User: Which part of the target's surface does this antibody Fv cover? The target is a 4Fe-4S ferredoxin iron-sulfur binding domain protein from Thermoprotei, possibly just one domain of it.

Target sequence: MEPRAEATRCVHCGFCEMVCPTYRLYRMRHYGPRGRLHIIANSDGLLSGEAYRSVMTCLACGACDTQCPAGIKIAEVIRGFKAELVKRALR

Starting heavy and light chains: VH: QVQLVQSGAEVKKPGSSVKVSCKASGYTFKYSPIHWVRQAPGQGLEWIGYIFPYFDHTEYNQKFKDKATITADESTNTAYMELSSLRSEDTAVYYCARERGAFDYWGQGTLVTVSS VL: DIQMTQSPSTLSASVGDRVTITCSASSSIDYVHWYQQKPGKAPKLLIYTASRLASGVPARFSGSGSGTEFTLTISSLQPDDFATYYCHQDFSEPFTFGQGTKVEVK

The predicted pose of the binder on its target:
């Protein structure tokens, strides 16, 4: 799947944040699933600073996938986007 | 039609408490957070906290943690906020609001007046 | 805590004017939401997620911005638009509002 297109389906309901370990710890949008999806949806390939840290701190635990009313496989979207970032870094 | 209907205005003495209700209709109550926001006379908006009924989860602005208690009753689709140890500076209009991305529907507000 | 600062605090305008309200965040965030409030009434959602129009909101309202600077624009002010406008961040707890911008008749 294309991560950016899938991330755009997010309706920002917040269900996913209630089960996300990093969101519950930091209470910041960037450390929760819908914040990560927002970053991915608006990215043109490279991330830096807090946006990079947001995406790369995802634990890939999959807890959020069971809570998304839109049916987004959020962990899969984030994992796919991380793979794109790694591929670009390796040339 | 989504609607949030709040309880009526209250006049209270310092030191007492008040419980404001917010009855929801037109959507599945447990699947959206209800936030509480206050507005002191002539002033702006101040976030108090929320309850997400499906998760039985609450969060509070630290400023209000010892002042406000937010609860919900899923059987009546009603959220509540209790304010304790009322002081004159607690005089404000208190709103409930549903969150779905943002605060898309608001109650009409409940004026709580604290005076001796 | 993220402080939201609106500019201007009060704006005098005439029907037909293009009105721009700005909202500055004390640290970088992804987006804001915008609300309209008339005296004695609850706030009403206008714009969410920086630029998306809420249901039933006229197309003359638009929002933009990212990072620390956000704007609400009314392309041609109508009589119904004289009100107070608030920006709102739900990026980091505690969630905060700007202090408000009153748009009043010139």
């Amino acid at each position: 799947m294309e991560p950016r297109a899938e991330a755009t389906r997010c309706v920002h309901c917040g269900f996913c944040e209630m089960v996300c370990p990093t969101y519950r710890l930091y209470r910041m949008r960037h450390y929760g699933p819908r914040g990560r999806l927002h970053i991915i949806a608006n990215s043109d390939g490279l991330l830096s600073g807090e946006a990079y840290r947001s995406v790369m701190t995802c634990l890939a635990c999959g807890a959020c996938d069971t809570q998304c009313p839109a049916g987004i496989k959020i962990a899969e979207v984030i994992r796919g986007f991380k793979a794109e970032l790694v591929k670009r870094a390796l040339r | 039609q989504v609607q949030l209907v709040q309880s009526g205005a209250e006049v209270k003495k310092p030191g007492s408490s008040v419980k404001v209700s917010c009855k929801a209709s037109g959507y599945t109550f447990k699947y959206s957070p209800i936030h509480w926001v206050r507005q002191a006379p002539g002033q702006g908006l101040e976030w108090i906290g929320y309850i997400f009924p499906y998760f039985d989860h609450t969060e509070y602005n630290q400023k209000f943690k010892d002042k406000a208690t937010i609860t919900a009753d899923e059987s009546t689709n009603t959220a509540y906020m209790e304010l304790s140890s009322l002081r004159s500076e607690d005089t404000a209009v208190y709103y409930c609001a549903r969150e779905r991305g943002a605060f898309d529907y608001w109650g009409q507000g409940t004026l709580v007046t604290v005076s001796s | 805590d993220i402080q939201m600062t609106q500019s201007p605090s009060t704006l005098s305008a005439s029907v037909g004017d293009r009105v721009t309200i700005t909202c500055s965040a004390s640290s970088s965030i992804d987006y804001v939401h915008w609300y309209q409030q008339k005296p004695g009434k609850a706030p009403k959602l206008l714009i969410y997620t920086a630029s998306r129009l809420a249901s039933g909101v006229p197309a003359r309202f638009s929002g933009s911005g990212s990072g620390t600077e956000f704007t609400l624009t009314i392309s041609s002010l109508q009589p119904d638009d004289f009100a107070t406008y608030y920006c709102h961040q739900d990026f980091s707890e505690p969630f905060t509002f700007g202090q408000g911008t009153k748009v009043e008749v010139k």

Model: It covers a stretch of loops and helices, with F15 and M18 forming a hydrophobic patch beside the positively charged R27, R29 and R34. Histidines H12, H30 and H38 also meet the binder. Every structure and binding effect here is computed, and none is measured.

Numbering runs sequentially along each chain, without an antibody scheme. Binder residues are marked heavy or light, and unmarked ones belong to the target. Each mutant is compared with the parent sequence, meaning the best design so far.

User: Heavy F55, in CDR-H2, rests against F15, M18 and Q67. What does heavy F55W do?

Model: It is predicted to impair binding severely. The model finds no reliable placement for the antibody, so new contacts are unknown. Tryptophan's double ring may be too bulky for this part of the hydrophobic patch.

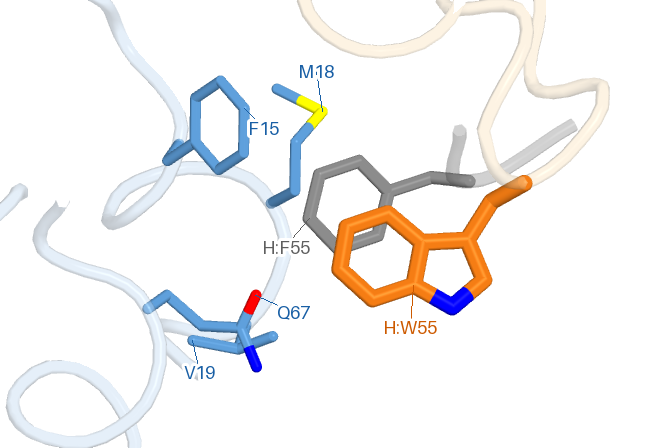
Heavy F55W is overlaid on the parent's pose near F15, M18, V19 and Q67, with the old side chain gray, the new one orange and target residues blue. In every panel, a dashed line is a polar contact in that particular model; the description keeps to bonds found in a majority of the models.

User: In CDR-L3, light F91 touches M28 and H30 and makes a backbone hydrogen bond with R29, while light E93 forms a salt bridge with R27. How about light F91S+E93H?

Model: That is a predicted loss, with an uncertain binding geometry. Serine gives up the aromatic surface and histidine gives up the negative charge, so either could be responsible.

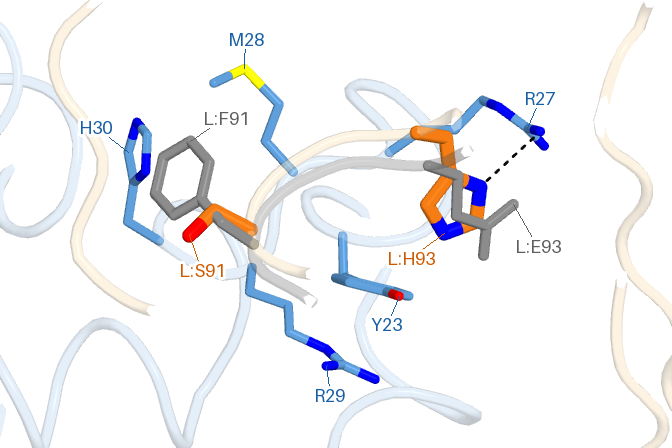
Light F91S+E93H is shown with Y23, R27, M28, R29 and H30.

User: Light D90, in the same loop, holds R29 through a salt bridge and a backbone hydrogen bond. What happens with light D90P?

Model: This mutant is far less likely to bind, by the model, and has no dependable pose. Losing the acid that pairs with R29 is a plausible cause, and proline may also distort the loop.

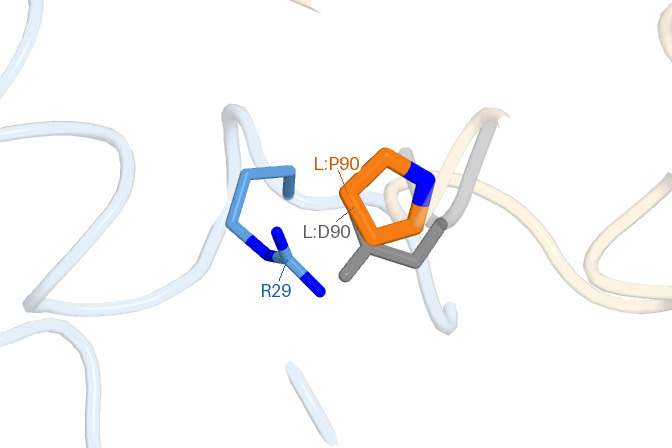
Light D90P is superimposed on the parent's pose beside R29.

User: Light Y31, in CDR-L1, hydrogen-bonds to R29 and leans on H38. What if it changes along with that same aspartate, in light Y31Q+D90T?

Model: The pair is expected to hurt badly, and the complex cannot be modelled with confidence. Both edits alter partners of R29. Threonine, like proline, cannot supply the salt bridge, though the missing tyrosine ring could matter too.

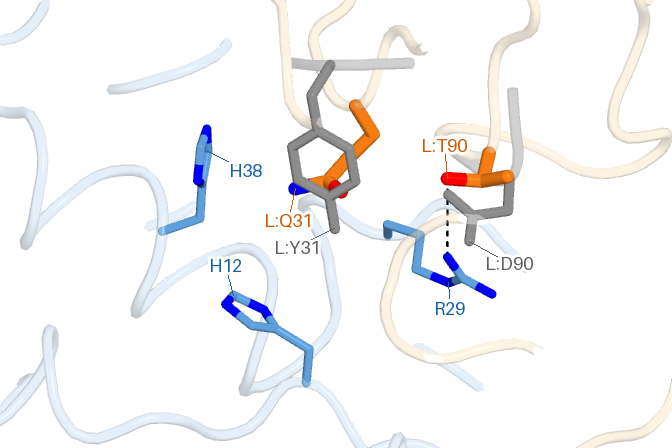
Light Y31Q+D90T appears with H12, R29 and H38.

User: Heavy E59, in CDR-H2, lies against R27 and forms a salt bridge with it. And heavy E59L?

Model: A large predicted loss follows, with no trustworthy pose. Leucine offers hydrocarbon surface but no charge, which suggests that R27 needs more than a nonpolar neighbour.

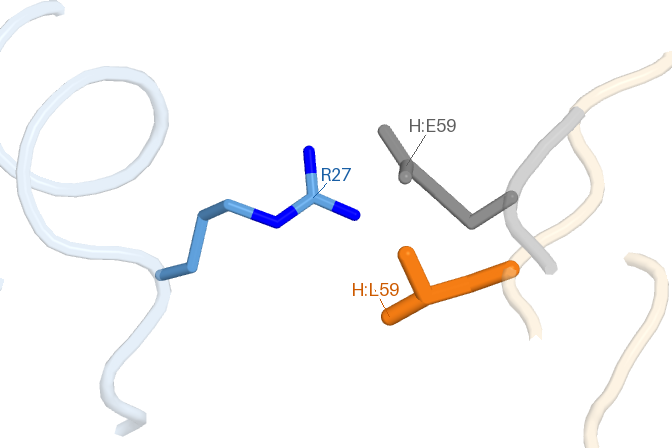
Heavy E59L is drawn next to R27.

User: Heavy F55Y+E59I changes both the ring against F15, M18 and Q67 and that acid beside R27. How does it fare?

Model: It is predicted to diminish binding sharply, and the antibody's position is unresolved. Isoleucine lacks the charge just as leucine does, while tyrosine adds a hydroxyl at a largely nonpolar contact. This mutant cannot separate those effects.

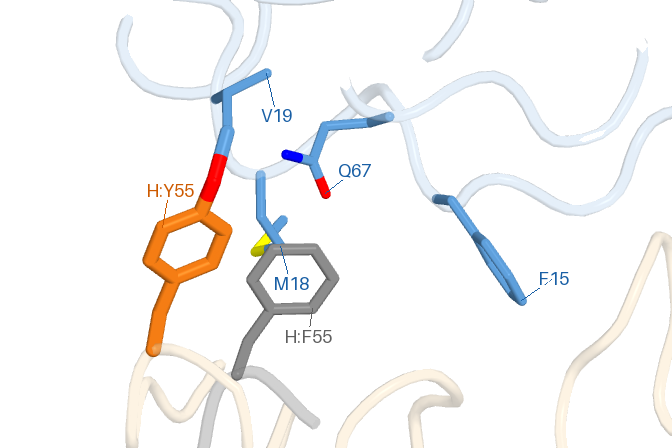
Heavy F55Y is shown among F15, M18, V19 and Q67.

User: Light T49, in CDR-L2, touches H38. What about light T49Q?

Model: This edit is predicted to improve binding. The glutamine lies against H12, which its longer polar side chain probably reaches more easily. Elsewhere, heavy Y50 gains a hydrogen bond to R27, and light E93 gains one to that residue's backbone, so a small shift in the whole fit may contribute. Light T49Q enters the parent sequence.

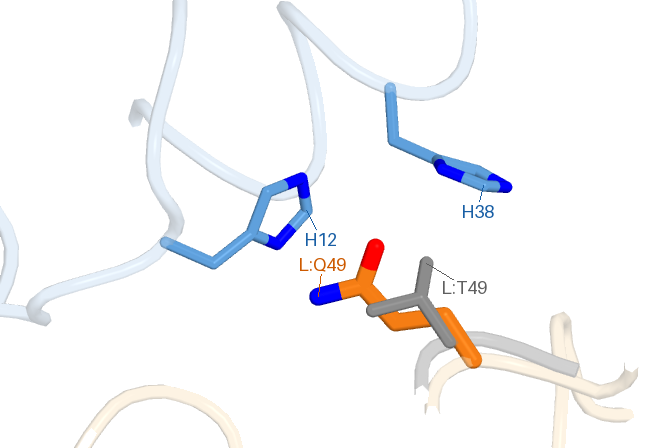
Light T49Q is pictured with H12 and H38.

User: On that parent sequence, what does heavy F55Y do alone, at the ring that meets F15, M18 and Q67?

Model: It is expected to hurt greatly, leaving no credible pose. Even with heavy E59 intact, the added hydroxyl is costly. Together with the tryptophan result, this suggests a snug site with little room for extra bulk or polarity.

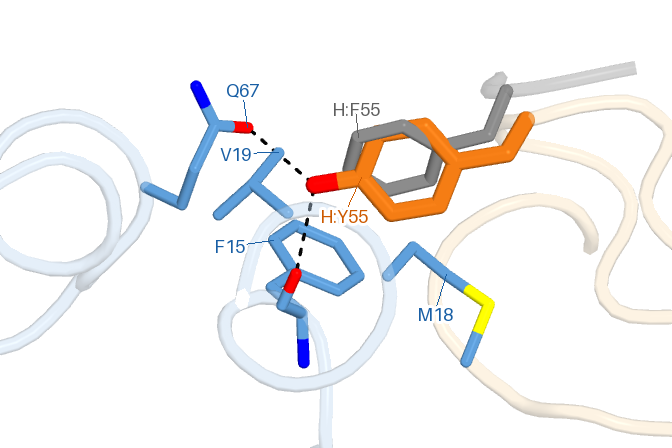
Heavy F55Y is seen beside F15, M18, V19 and Q67.

User: Heavy F52, in CDR-H2, sits against F15 and M18, and light Y31 still contacts R29 and H38. What of heavy F52Y + light Y31F?

Model: By the model, this mutant is much less likely to bind, and its placement is unclear. One edit adds a hydroxyl at the hydrophobic patch, and the other removes a hydroxyl that can bond to R29. Either or both may be costly.

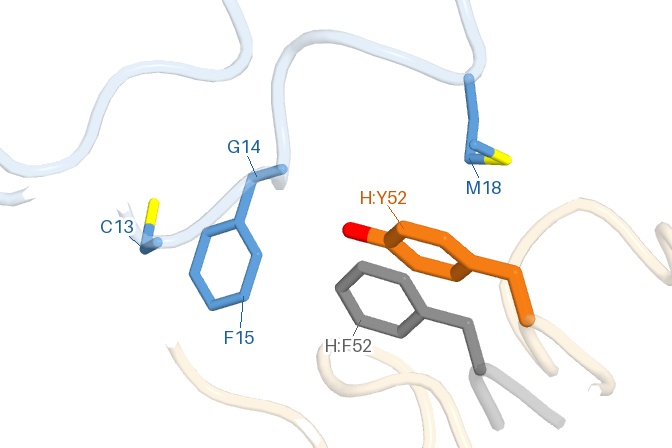
Heavy F52Y is displayed with C13, G14, F15 and M18.

User: Heavy P33, in CDR-H1, has no consistent contact with the target, and heavy H57, in CDR-H2, touches M18. What comes of heavy P33Y+H57R?

Model: A predicted gain, and both edits join the parent sequence. The tyrosine settles against G14 and M18 and hydrogen-bonds to E17. The arginine keeps the M18 contact, although its positive charge comes close to that of R24.

Heavy Y50 now reaches M18, heavy F55 reaches V19, and heavy E99 gains a salt bridge with R29. In exchange, R29 loses its hydrogen bond with light Y31, its backbone hydrogen bond with light D90 and its side-on contact with light F91. Filling unused space with tyrosine is a plausible benefit, but neither edit is tested alone.

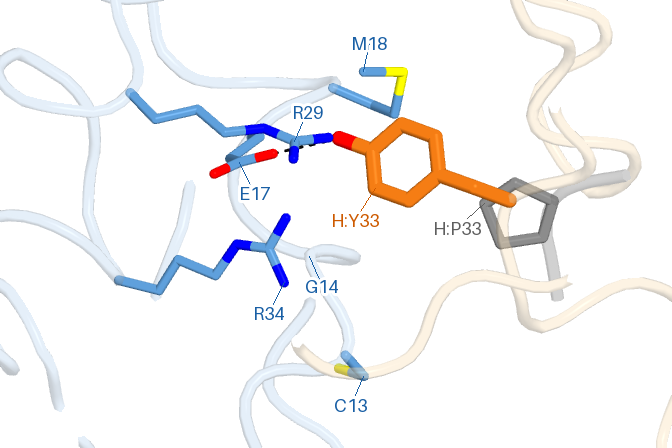
Heavy P33Y is shown with G14, E17, M18 and R29 among the surrounding target residues.

User: Heavy F52 still rests on F15 and M18. How does heavy F52W compare?

Model: It is predicted to impair binding. Tryptophan touches G14, F15 and M18, but heavy Y54 and heavy F55 both lose contact with F15. The larger ring probably makes room for itself at its neighbours' expense.

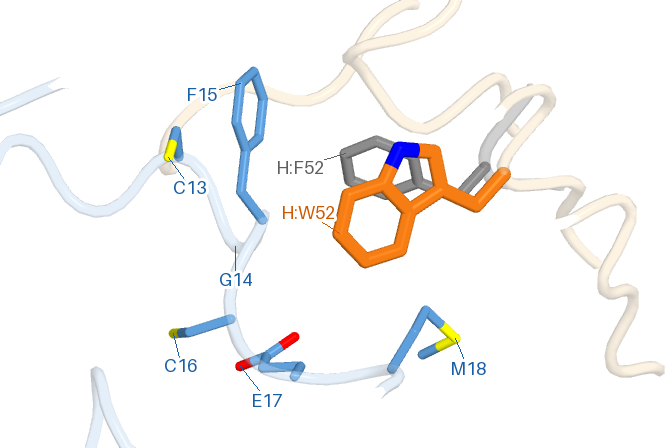
Heavy F52W is drawn near G14, F15, E17 and M18.

User: Heavy Y31, in CDR-H1, lies against F15, and heavy G101, in CDR-H3, makes a backbone hydrogen bond with H12. What does heavy Y31G+G101Y do?

Model: The combination is predicted to boost binding and is carried into the parent sequence. The new glycine only grazes C13 and F15, while the new tyrosine covers V11 and H12. Heavy F52 also gains contact with G14, and light Q49 with H38. The added aromatic surface may outweigh what is removed, or the glycine may let the loops settle closer; their shares are unknown.

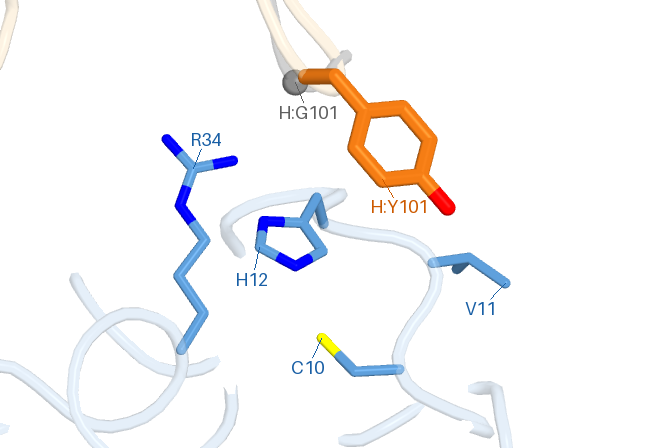
Heavy G101Y appears alongside C10, V11, H12 and R34.

User: Heavy F52 now touches G14, F15 and M18. Light D30, in CDR-L1, lies against H30 and hydrogen-bonds to it. What about heavy F52H + light D30N?

Model: The result is a predicted loss. Histidine keeps those contacts and adds a hydrogen bond to the C13 backbone, but asparagine has no lasting hold on the target. Heavy Y101 also loses V11, and light Q49 loses a hydrogen bond it makes to H12 in the parent sequence. The cost could come from releasing H30, from a more polar ring on the hydrophobic patch, or from both.

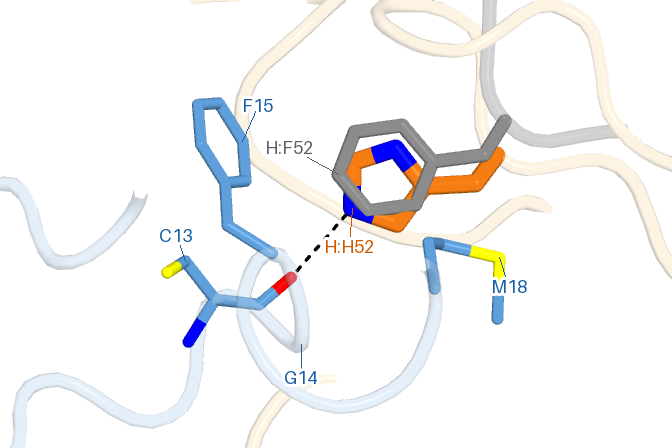
Heavy F52H is pictured with C13, G14, F15 and M18.

User: Heavy G31 just brushes C13 and F15, and heavy E59 keeps its salt bridge with R27. How does heavy G31W+E59Q fare?

Model: It is expected to hurt. Tryptophan lies against F15, and glutamine stays beside R27 without the salt bridge. Heavy Y33 loses a contact with R29, heavy Y50 its hydrogen bond to Y23, and light D30 its close fit against H30. A cost from the missing charge would agree with the leucine result, though the bulky tryptophan may contribute.

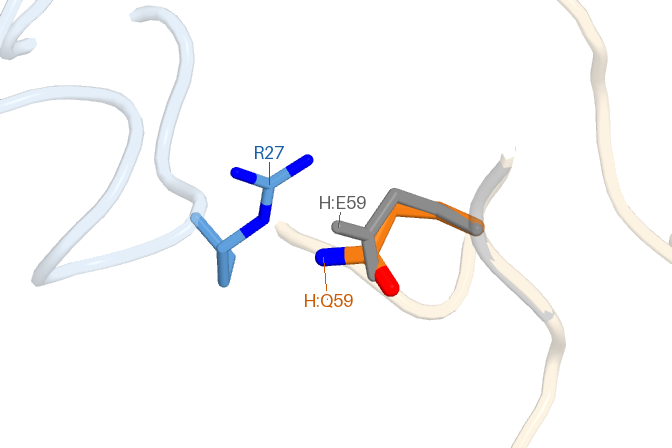
Heavy E59Q is seen next to R27.

User: Heavy Y33 touches G14, M18 and R29 and hydrogen-bonds to E17. What happens with heavy Y33W?

Model: Binding is predicted to diminish greatly. Tryptophan touches all of those residues and hydrogen-bonds to the C13 backbone, but the bond to E17 is gone. So are the hydrogen bonds from heavy Y50 to Y23 and from light Q49 to H12. Tyrosine's size and hydroxyl probably fit better, though these contacts only partly explain so large a drop.

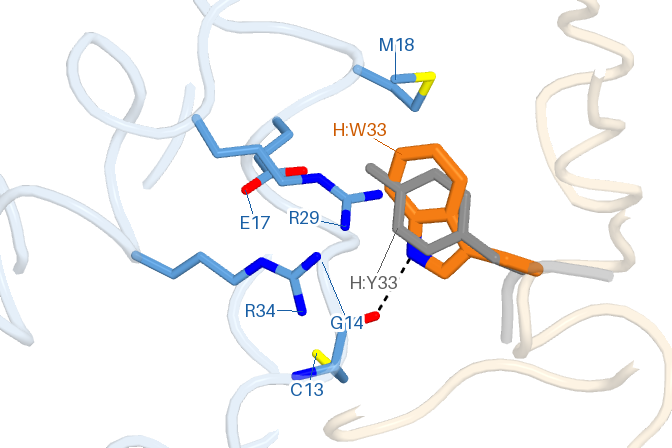
Heavy Y33W is displayed with C13, G14, E17, M18 and R29.

User: And heavy Y33D+E59D, changing that same tyrosine and the glutamate paired with R27?

Model: This is a large predicted loss, with no convincing pose. Aspartate at heavy 33 removes the ring and puts a negative charge near E17. At heavy 59 it keeps the charge but may be too short to pair well with R27. Either could account for the result.

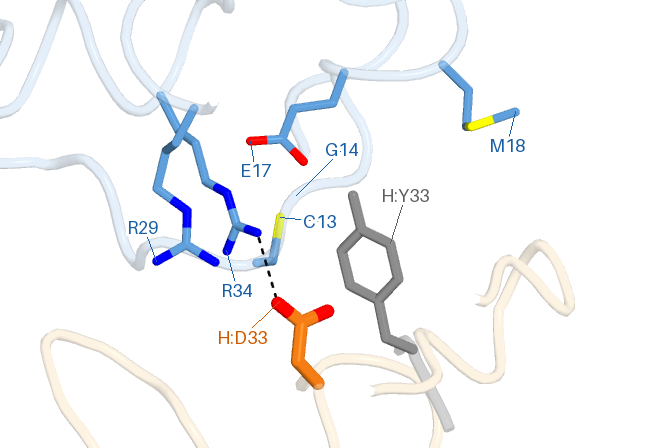
Heavy Y33D is shown near G14, E17, M18, R29 and R34.

User: Which design comes out best overall?

Model: The one carrying heavy Y31G+P33Y+H57R+G101Y and light T49Q. It is far more likely to bind than the starting design, by the model, and its interface is predicted with confidence.

Final heavy and light chains: VH: QVQLVQSGAEVKKPGSSVKVSCKASGYTFKGSYIHWVRQAPGQGLEWIGYIFPYFDRTEYNQKFKDKATITADESTNTAYMELSSLRSEDTAVYYCARERYAFDYWGQGTLVTVSS VL: DIQMTQSPSTLSASVGDRVTITCSASSSIDYVHWYQQKPGKAPKLLIYQASRLASGVPARFSGSGSGTEFTLTISSLQPDDFATYYCHQDFSEPFTFGQGTKVEVK

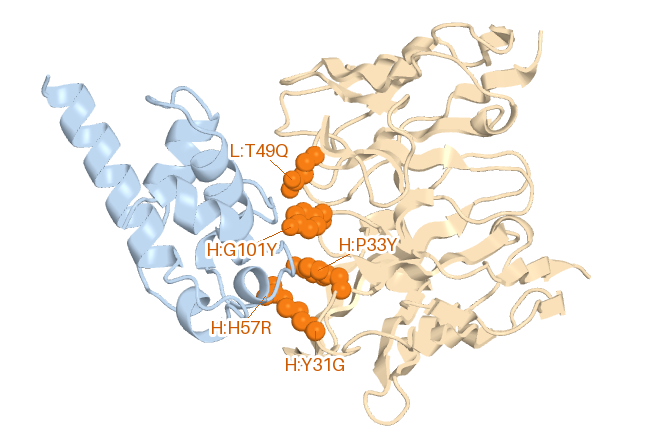
The whole final complex has the target in pale blue, the binder in pale orange and the side chains that differ from the start as orange spheres.

User: What does this target want from a binder?

Model: The predictions favor closely fitted aromatic rings on the patch around F15 and M18: phenylalanine at heavy 52 and 55, and tyrosine at heavy 33, where the hydroxyl reaches E17. They also favor acids facing the arginines, with heavy E59 and light E93 at R27, light D90 at R29, and heavy E99 at R29 and R34. Among those acids, only heavy E59 and light D90 are probed by single edits.

Around H12 and H38, the model favors glutamine at light 49. The best design also has heavy Y101 over V11 and H12, light F91 against M28 and H30, and light D30 at H30, though the evidence for each comes from paired edits.

The predictions argue against tryptophan at heavy 33, 52 or 55, a hydroxyl on heavy F55, and removing the acids at heavy 59 or light 90. A new contact is expected to help only if the surrounding fit holds up.